Interviewer: The target is Vng0743h, from an unclassified Halorubrum: MEDAFVAIDDPDHSSDLLREAAAYAVGADAELVLYFPLTPEEFEESQESLDKIGRVEHKDYADEDAQTVAKQFVDDIAREPLADFDVEYSVVTDVTEEIDAGRIIELAEERGCDHVYTTGRRRSPTGKAMFGDTTQQLILNFSGFVTVRTN

The starting design is a 92-residue minibinder: SRERRYAFLAEDDDGNRYGLVVTIKPDKEIHFRLIDLTSDEPVAEDEMVLQAESDSLTFQEVRTIAERVLAEFAERIGSPRMRIKRVFRLRP

Predicted complex (target, then binder):
């Protein structure tokens, strides 16, 4: 299977990465797996925030978990960049203490992906363009193709 | 039925946490509500209504507007700069 795994660390700035992966997938008659991870701390903080917003808004947000609303957001942001491509995709979220290359490789292999798409730039908290440790480890250890969107 | 709603989760430089609820109406009004999420008893802090050029704004356009609105709210309440950390799609 020639499917592509797209590791999304910033879904609201992922349109170019998604278009690149979709162009490959159409040419290869492949599907996309869109991966959006959270740490346990991020999950809990997000869950608390949704509950609080729901209380102020008198809305039933407390029944939705943070992974579900994150999946809905990824679906929403993927719709526009993928609209011009005849490609199928699925969204996989994850709650893991380490968002690292080993986890990405494990999930990509489980999903039958031999291509990984990721960004090297948006991993820096200081805003500098750099290959992060995760990207470097993907290049070294992934048995397949790694596409890195830089600046 | 064509309403789009987002929660922009933000944090200021003092560690206060906020939710900016953005509602994009079919009539091109965009409603903003700032909620202080720092304490266990969250509070609506401020509201704003703007006019959009269309109800078909891309997410990137919505995010750009949300950043400007957060800056305006921060100034109104005397808060440090707010930074968006996470965004959720809310049901209407």

How does it sit?

Designer: Its strands and loops lie against the target's helices. Binder I35, L37 and P42 cover the stretch around target I53 and V56, while binder F59 and V87 meet target F73. Binder arginines pair with the target's acidic side chains. Every structure and binding effect here is computed, not measured.

Interviewer: Are G19->H and R33->H worth making in the binder?

Designer: Probably not; binding is predicted to fall. H19 gains a hydrogen bond to target S49, but position 33 gives up its salt bridge to target E57. The shorter, mostly neutral histidine may be a poor substitute there.

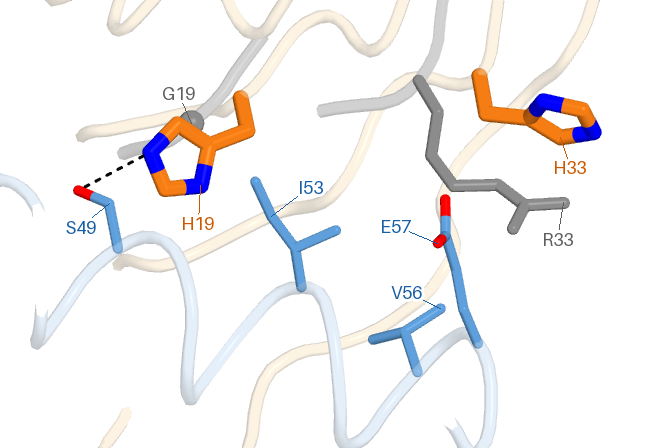
G19->H and R33->H near target S49, I53 and E57, with old side chains gray, new ones orange and target residues blue. Here and below, any dashes link polar atoms that lie close in one sampled model; a bond that most other predictions lack is treated as absent in the text.

Interviewer: Do L9->Y and R63->L make a better binder?

Designer: No, a worse one is predicted. Tyrosine only grazes target S49, where leucine sat snugly, and L63 cannot keep arginine's salt bridge to target D12. Either could be responsible.

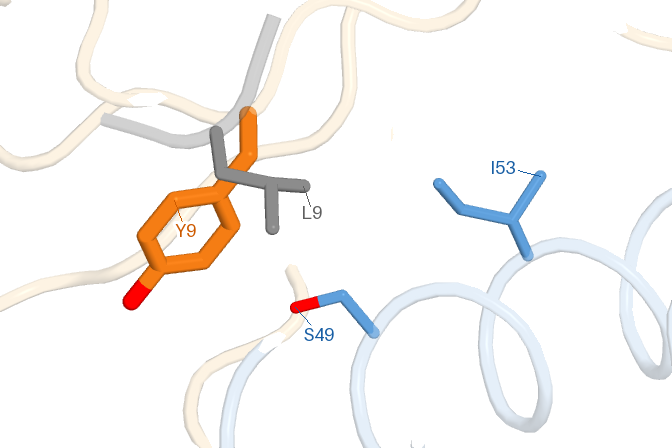
L9->Y beside target S49 and I53.

Interviewer: Do F59->L and L90->H weaken binding?

Designer: Yes, greatly, in the prediction. H90 still touches target Y61, but L59 loses the ring's contacts with target F73 and I77, and the binder repositions. Leucine may be too small to reach that hydrophobic patch.

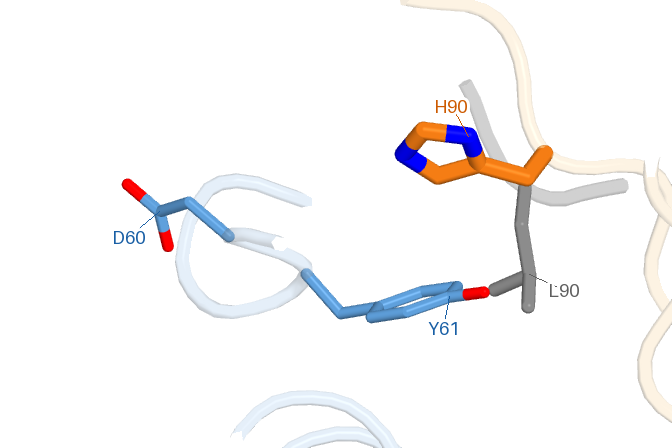
L90->H near target D60 and Y61, with the old binder overlaid on the new pose.

Interviewer: Would R86->Y with R89->E be worthwhile?

Designer: Probably not; weaker binding is expected. The salt bridges from binder R86 to target E42 and from binder R89 to target D76 both disappear. Y86 finds target F73, apparently too little compensation.

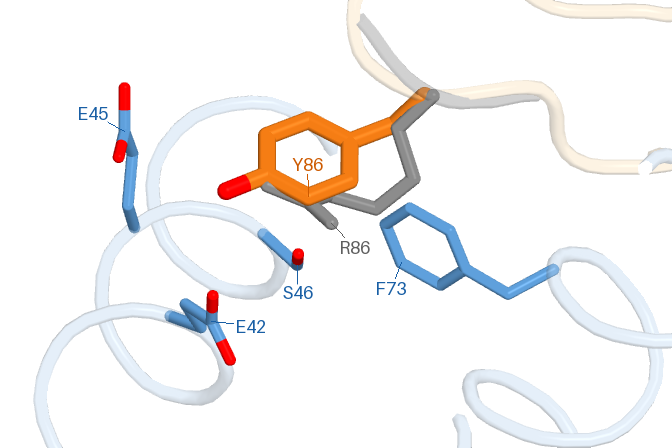
R86->Y near target E42, S46 and F73, with the old binder overlaid on the new pose.

Interviewer: Do R86->L and R91->H improve the binder?

Designer: No, it is predicted to be worse. L86 trades target E42 for L38. H91 bonds to target Q72, giving up arginine's salt bridge to target E64 and backbone hydrogen bonds with D60 and Y61. Neutral contacts seem not to replace the charged ones.

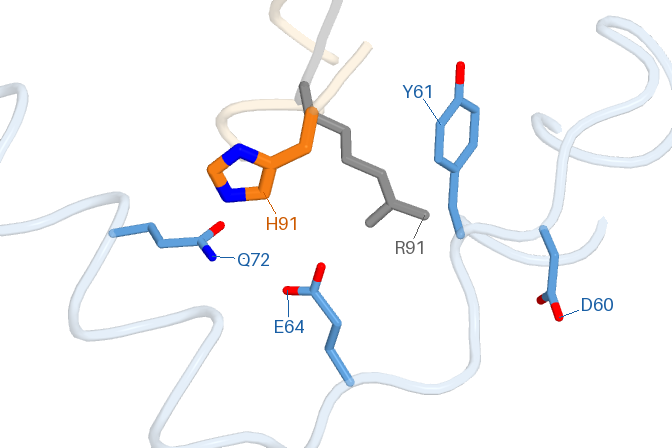
R86->L and R91->H are paired in this design, with R91->H shown near target D60, Y61, E64 and Q72.

Interviewer: Does P42->K make binding weaker?

Designer: Yes, by prediction. Proline nestles against target K52, R55 and V56, whereas lysine merely brushes V56. It probably loosens the loop, and it brings positive charge toward basic neighbors.

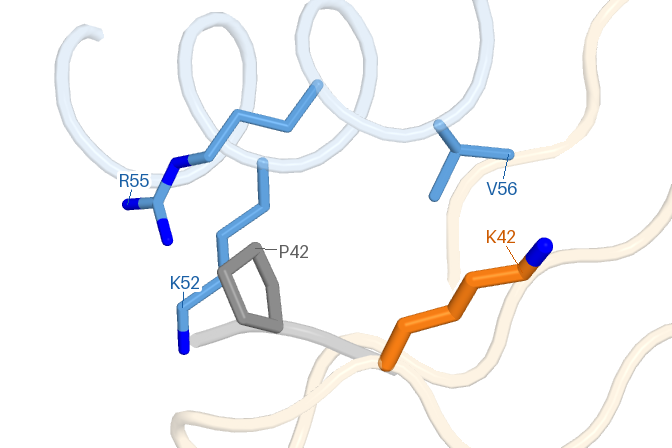
P42->K beside target K52, R55 and V56.

Interviewer: Is R86->E on its own worth it?

Designer: Probably not; predicted binding drops. Arginine's bridge to target E42 and hydrogen bond to S46 vanish, with nothing lasting in their place. All three replacements lose that bridge, and this single mutation is the best evidence that the arginine matters.

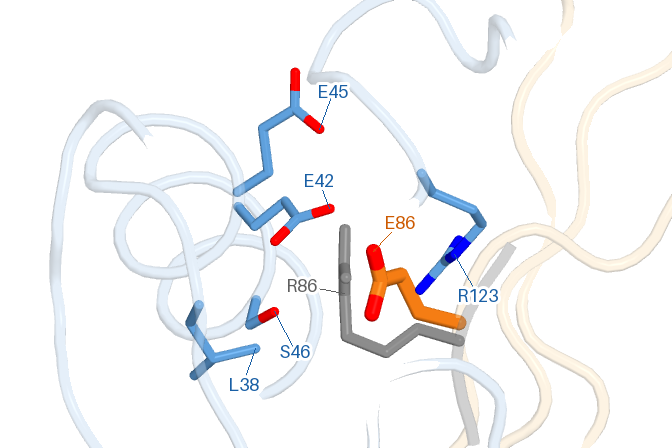
R86->E near target E42, E45 and S46.

Interviewer: Do R5->Y and R17->K give a better binder?

Designer: No, a worse one is expected. Y5 loses the salt bridge to target E57 and hydrogen bond to Y61. K17 stays positive yet drops the bridge to target E48, so arginine's reach may count too.

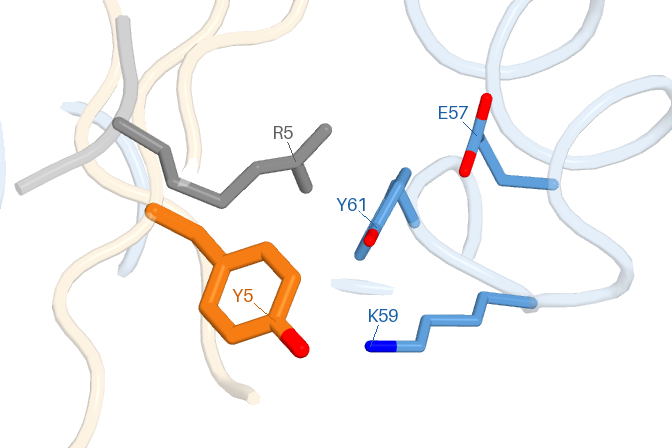
R5->Y near target E57, K59 and Y61.

Interviewer: Does F88->Y weaken it?

Designer: Yes, in the model. Tyrosine adds a hydrogen bond to target S46 and still touches L50 and V69, but loses A70. This largely hydrophobic pocket may have little room for a hydroxyl.

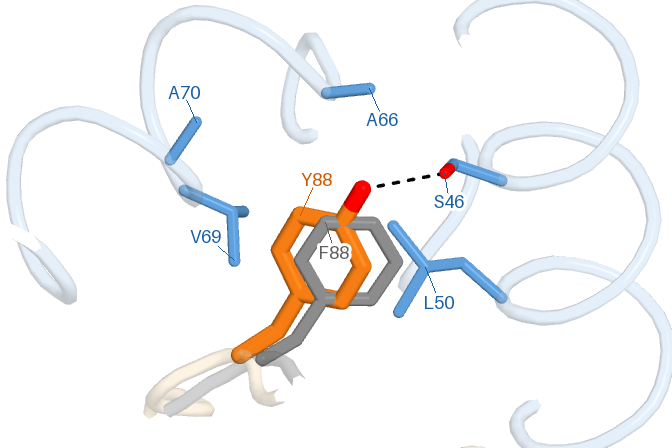
F88->Y among target S46, L50, V69 and A70.

Interviewer: Are V87->T and F88->L worth making?

Designer: Probably, yes; a gain in binding is predicted. T87 keeps valine's contact with target F73. L88 retains target L50 and V69 while leaving S46 and A70, and binder V21 now meets target I53. A smaller side chain may fit the pocket better, though neither mutation is isolated. This design becomes the current lead.

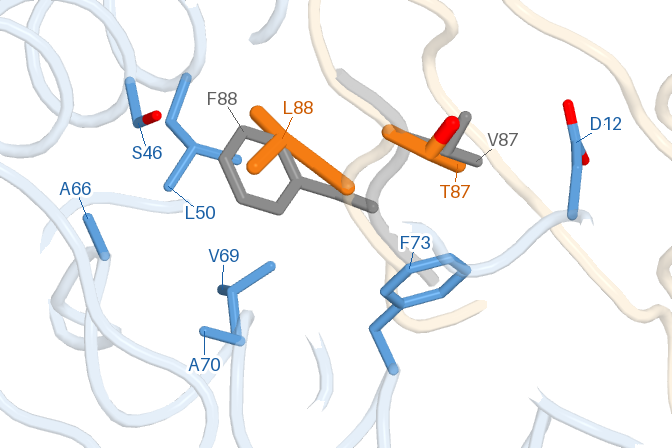
V87->T and F88->L near target L50, V69 and F73.

Interviewer: Do E47->T and R68->E improve on that?

Designer: No, predicted binding is about the same. Neither position holds a lasting contact with the target before or after, which probably explains the tolerance. The current lead stays.

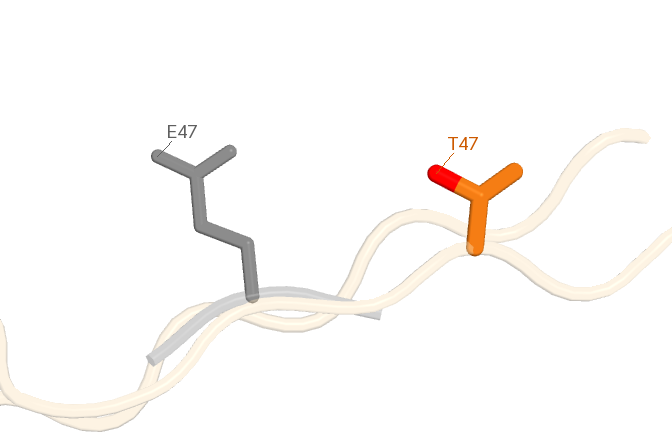
E47->T with the old binder overlaid on the new pose and no target residue near enough to draw.

Interviewer: Does L37->K make a weaker binder?

Designer: Yes, weaker binding is predicted. Lysine gains a hydrogen bond to target S49 and keeps the backbone bond to K52, but both it and binder V21 let go of target I53. Losing that hydrophobic cover may be the cost.

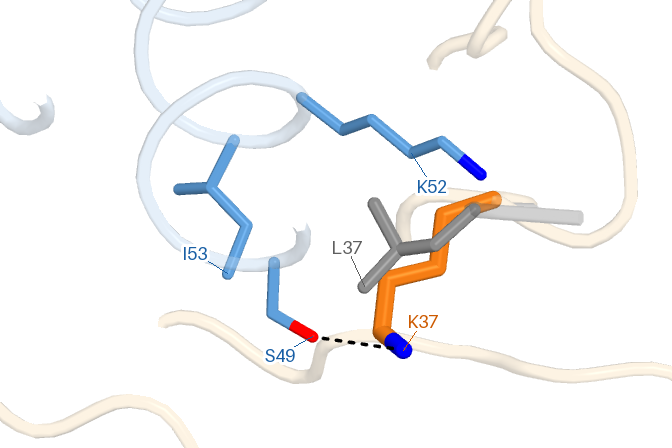
L37->K beside target S49, K52 and I53.

Interviewer: Would A7->K with R63->L pay off?

Designer: Probably not; a large loss of binding is predicted. K7 reaches target Y61, but the binder moves, and position 63 again loses its bridge to target D12. A long lysine may crowd the space near target I53 that alanine occupied.

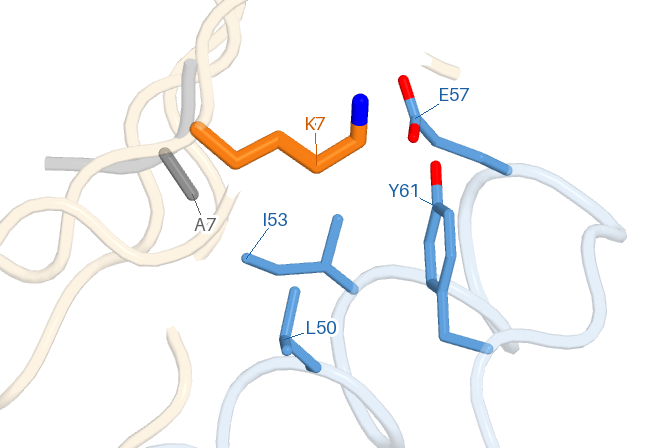
A7->K near target I53, E57 and Y61.

Interviewer: Do R89->I and R91->E make it better?

Designer: No, worse, according to the prediction. I89 trades target F73 and the D76 salt bridge for L50 and Y61. E91 loses arginine's contacts, including the bridge to target E64, and may be repelled by that acidic loop.

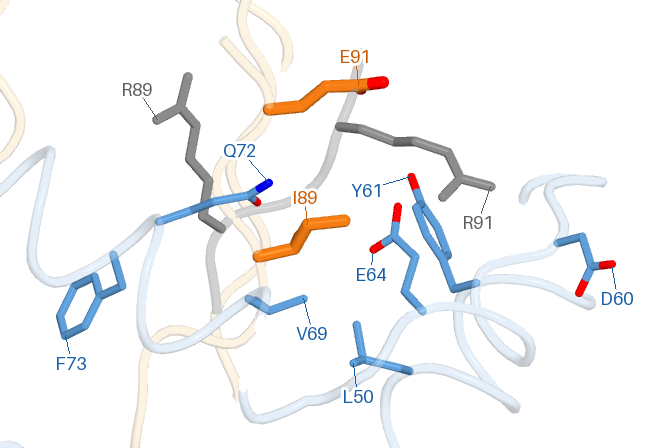
R89->I and R91->E near target L50, Y61, E64 and F73.

Interviewer: Does L37->K together with Q60->L weaken binding?

Designer: Not weaker; stronger, in fact, by prediction. K37 makes the same contacts as it did alone, which points to Q60->L as the difference, at least in this pairing. Yet L60 only skims target D12 and S15, so its contacts don't explain the gain. Both mutations enter the current lead.

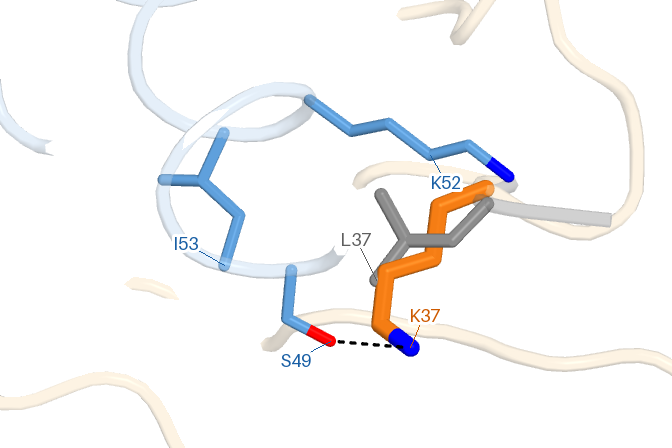
L37->K near target S49, K52 and I53, in the design that also carries Q60->L.

Interviewer: Are S39->G and L90->F worth adding?

Designer: Probably not; binding is expected to decline. G39 keeps the backbone bond to target K52, and F90 extends leucine's contact with target Y61 to L50 and I53. Those contacts don't account for the decline, although glycine could make the loop too flexible.

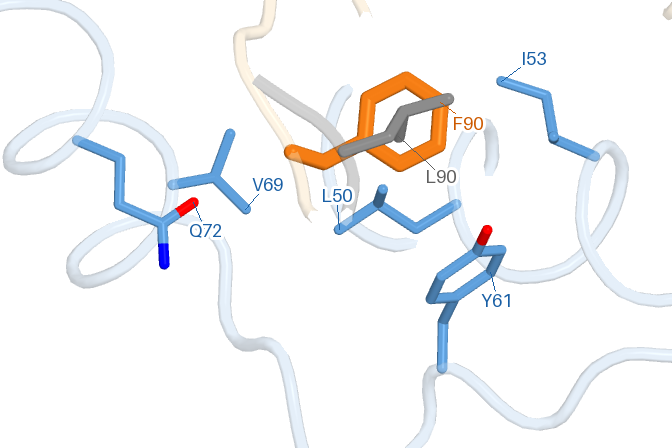
L90->F among target L50, I53 and Y61.

Interviewer: Does F59->Y make a better binder?

Designer: Yes, it is predicted to. The ring stays against target F73 and I77, and tyrosine now hydrogen-bonds to target D12. Salt bridges also appear from binder R4 to target D76 and binder K37 to target E45. The hydroxyl likely suits this site because an acid borders the hydrophobic patch. The mutation is kept.

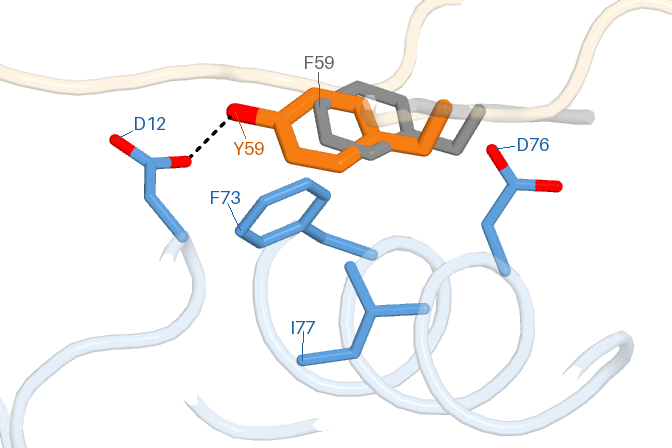
F59->Y near target D12, F73 and I77.

Interviewer: Which design is best overall?

Designer: That one, carrying L37->K, F59->Y, Q60->L, V87->T and F88->L. It has a confidently modelled interface and is predicted to bind far better than the start: SRERRYAFLAEDDDGNRYGLVVTIKPDKEIHFRLIDKTSDEPVAEDEMVLQAESDSLTYLEVRTIAERVLAEFAERIGSPRMRIKRTLRLRP

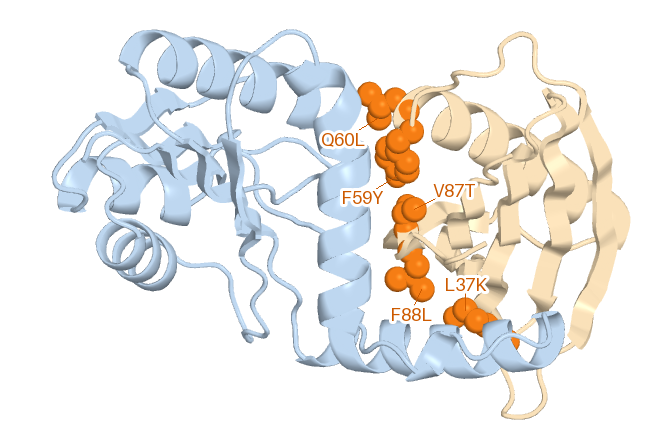
The final complex, with the target pale blue, the binder pale orange and side chains that differ from the start as orange spheres.

Interviewer: So what does this target want from a binder?

Designer: The predictions favor well-fitted hydrophobic contacts bordered by positive charge. Binder position 59 suits an aromatic ring against target F73 and I77, preferably tyrosine reaching D12. Leucine at 88 fits target L50 and V69, with threonine at 87 beside F73. Binder I35 and P42 cover the area around target V56, and lysine at 37 is favored only with leucine at 60.

They also favor keeping binder arginines 5, 17, 33, 63, 86, 89 and 91 along the acidic surface, though only 86 is changed alone. Avoid acids at 86, 89 and 91, lysine at 42 and tyrosine at 88, and be wary of enlarging position 7 or shrinking 59. An extra hydrogen bond does not by itself mean better predicted binding.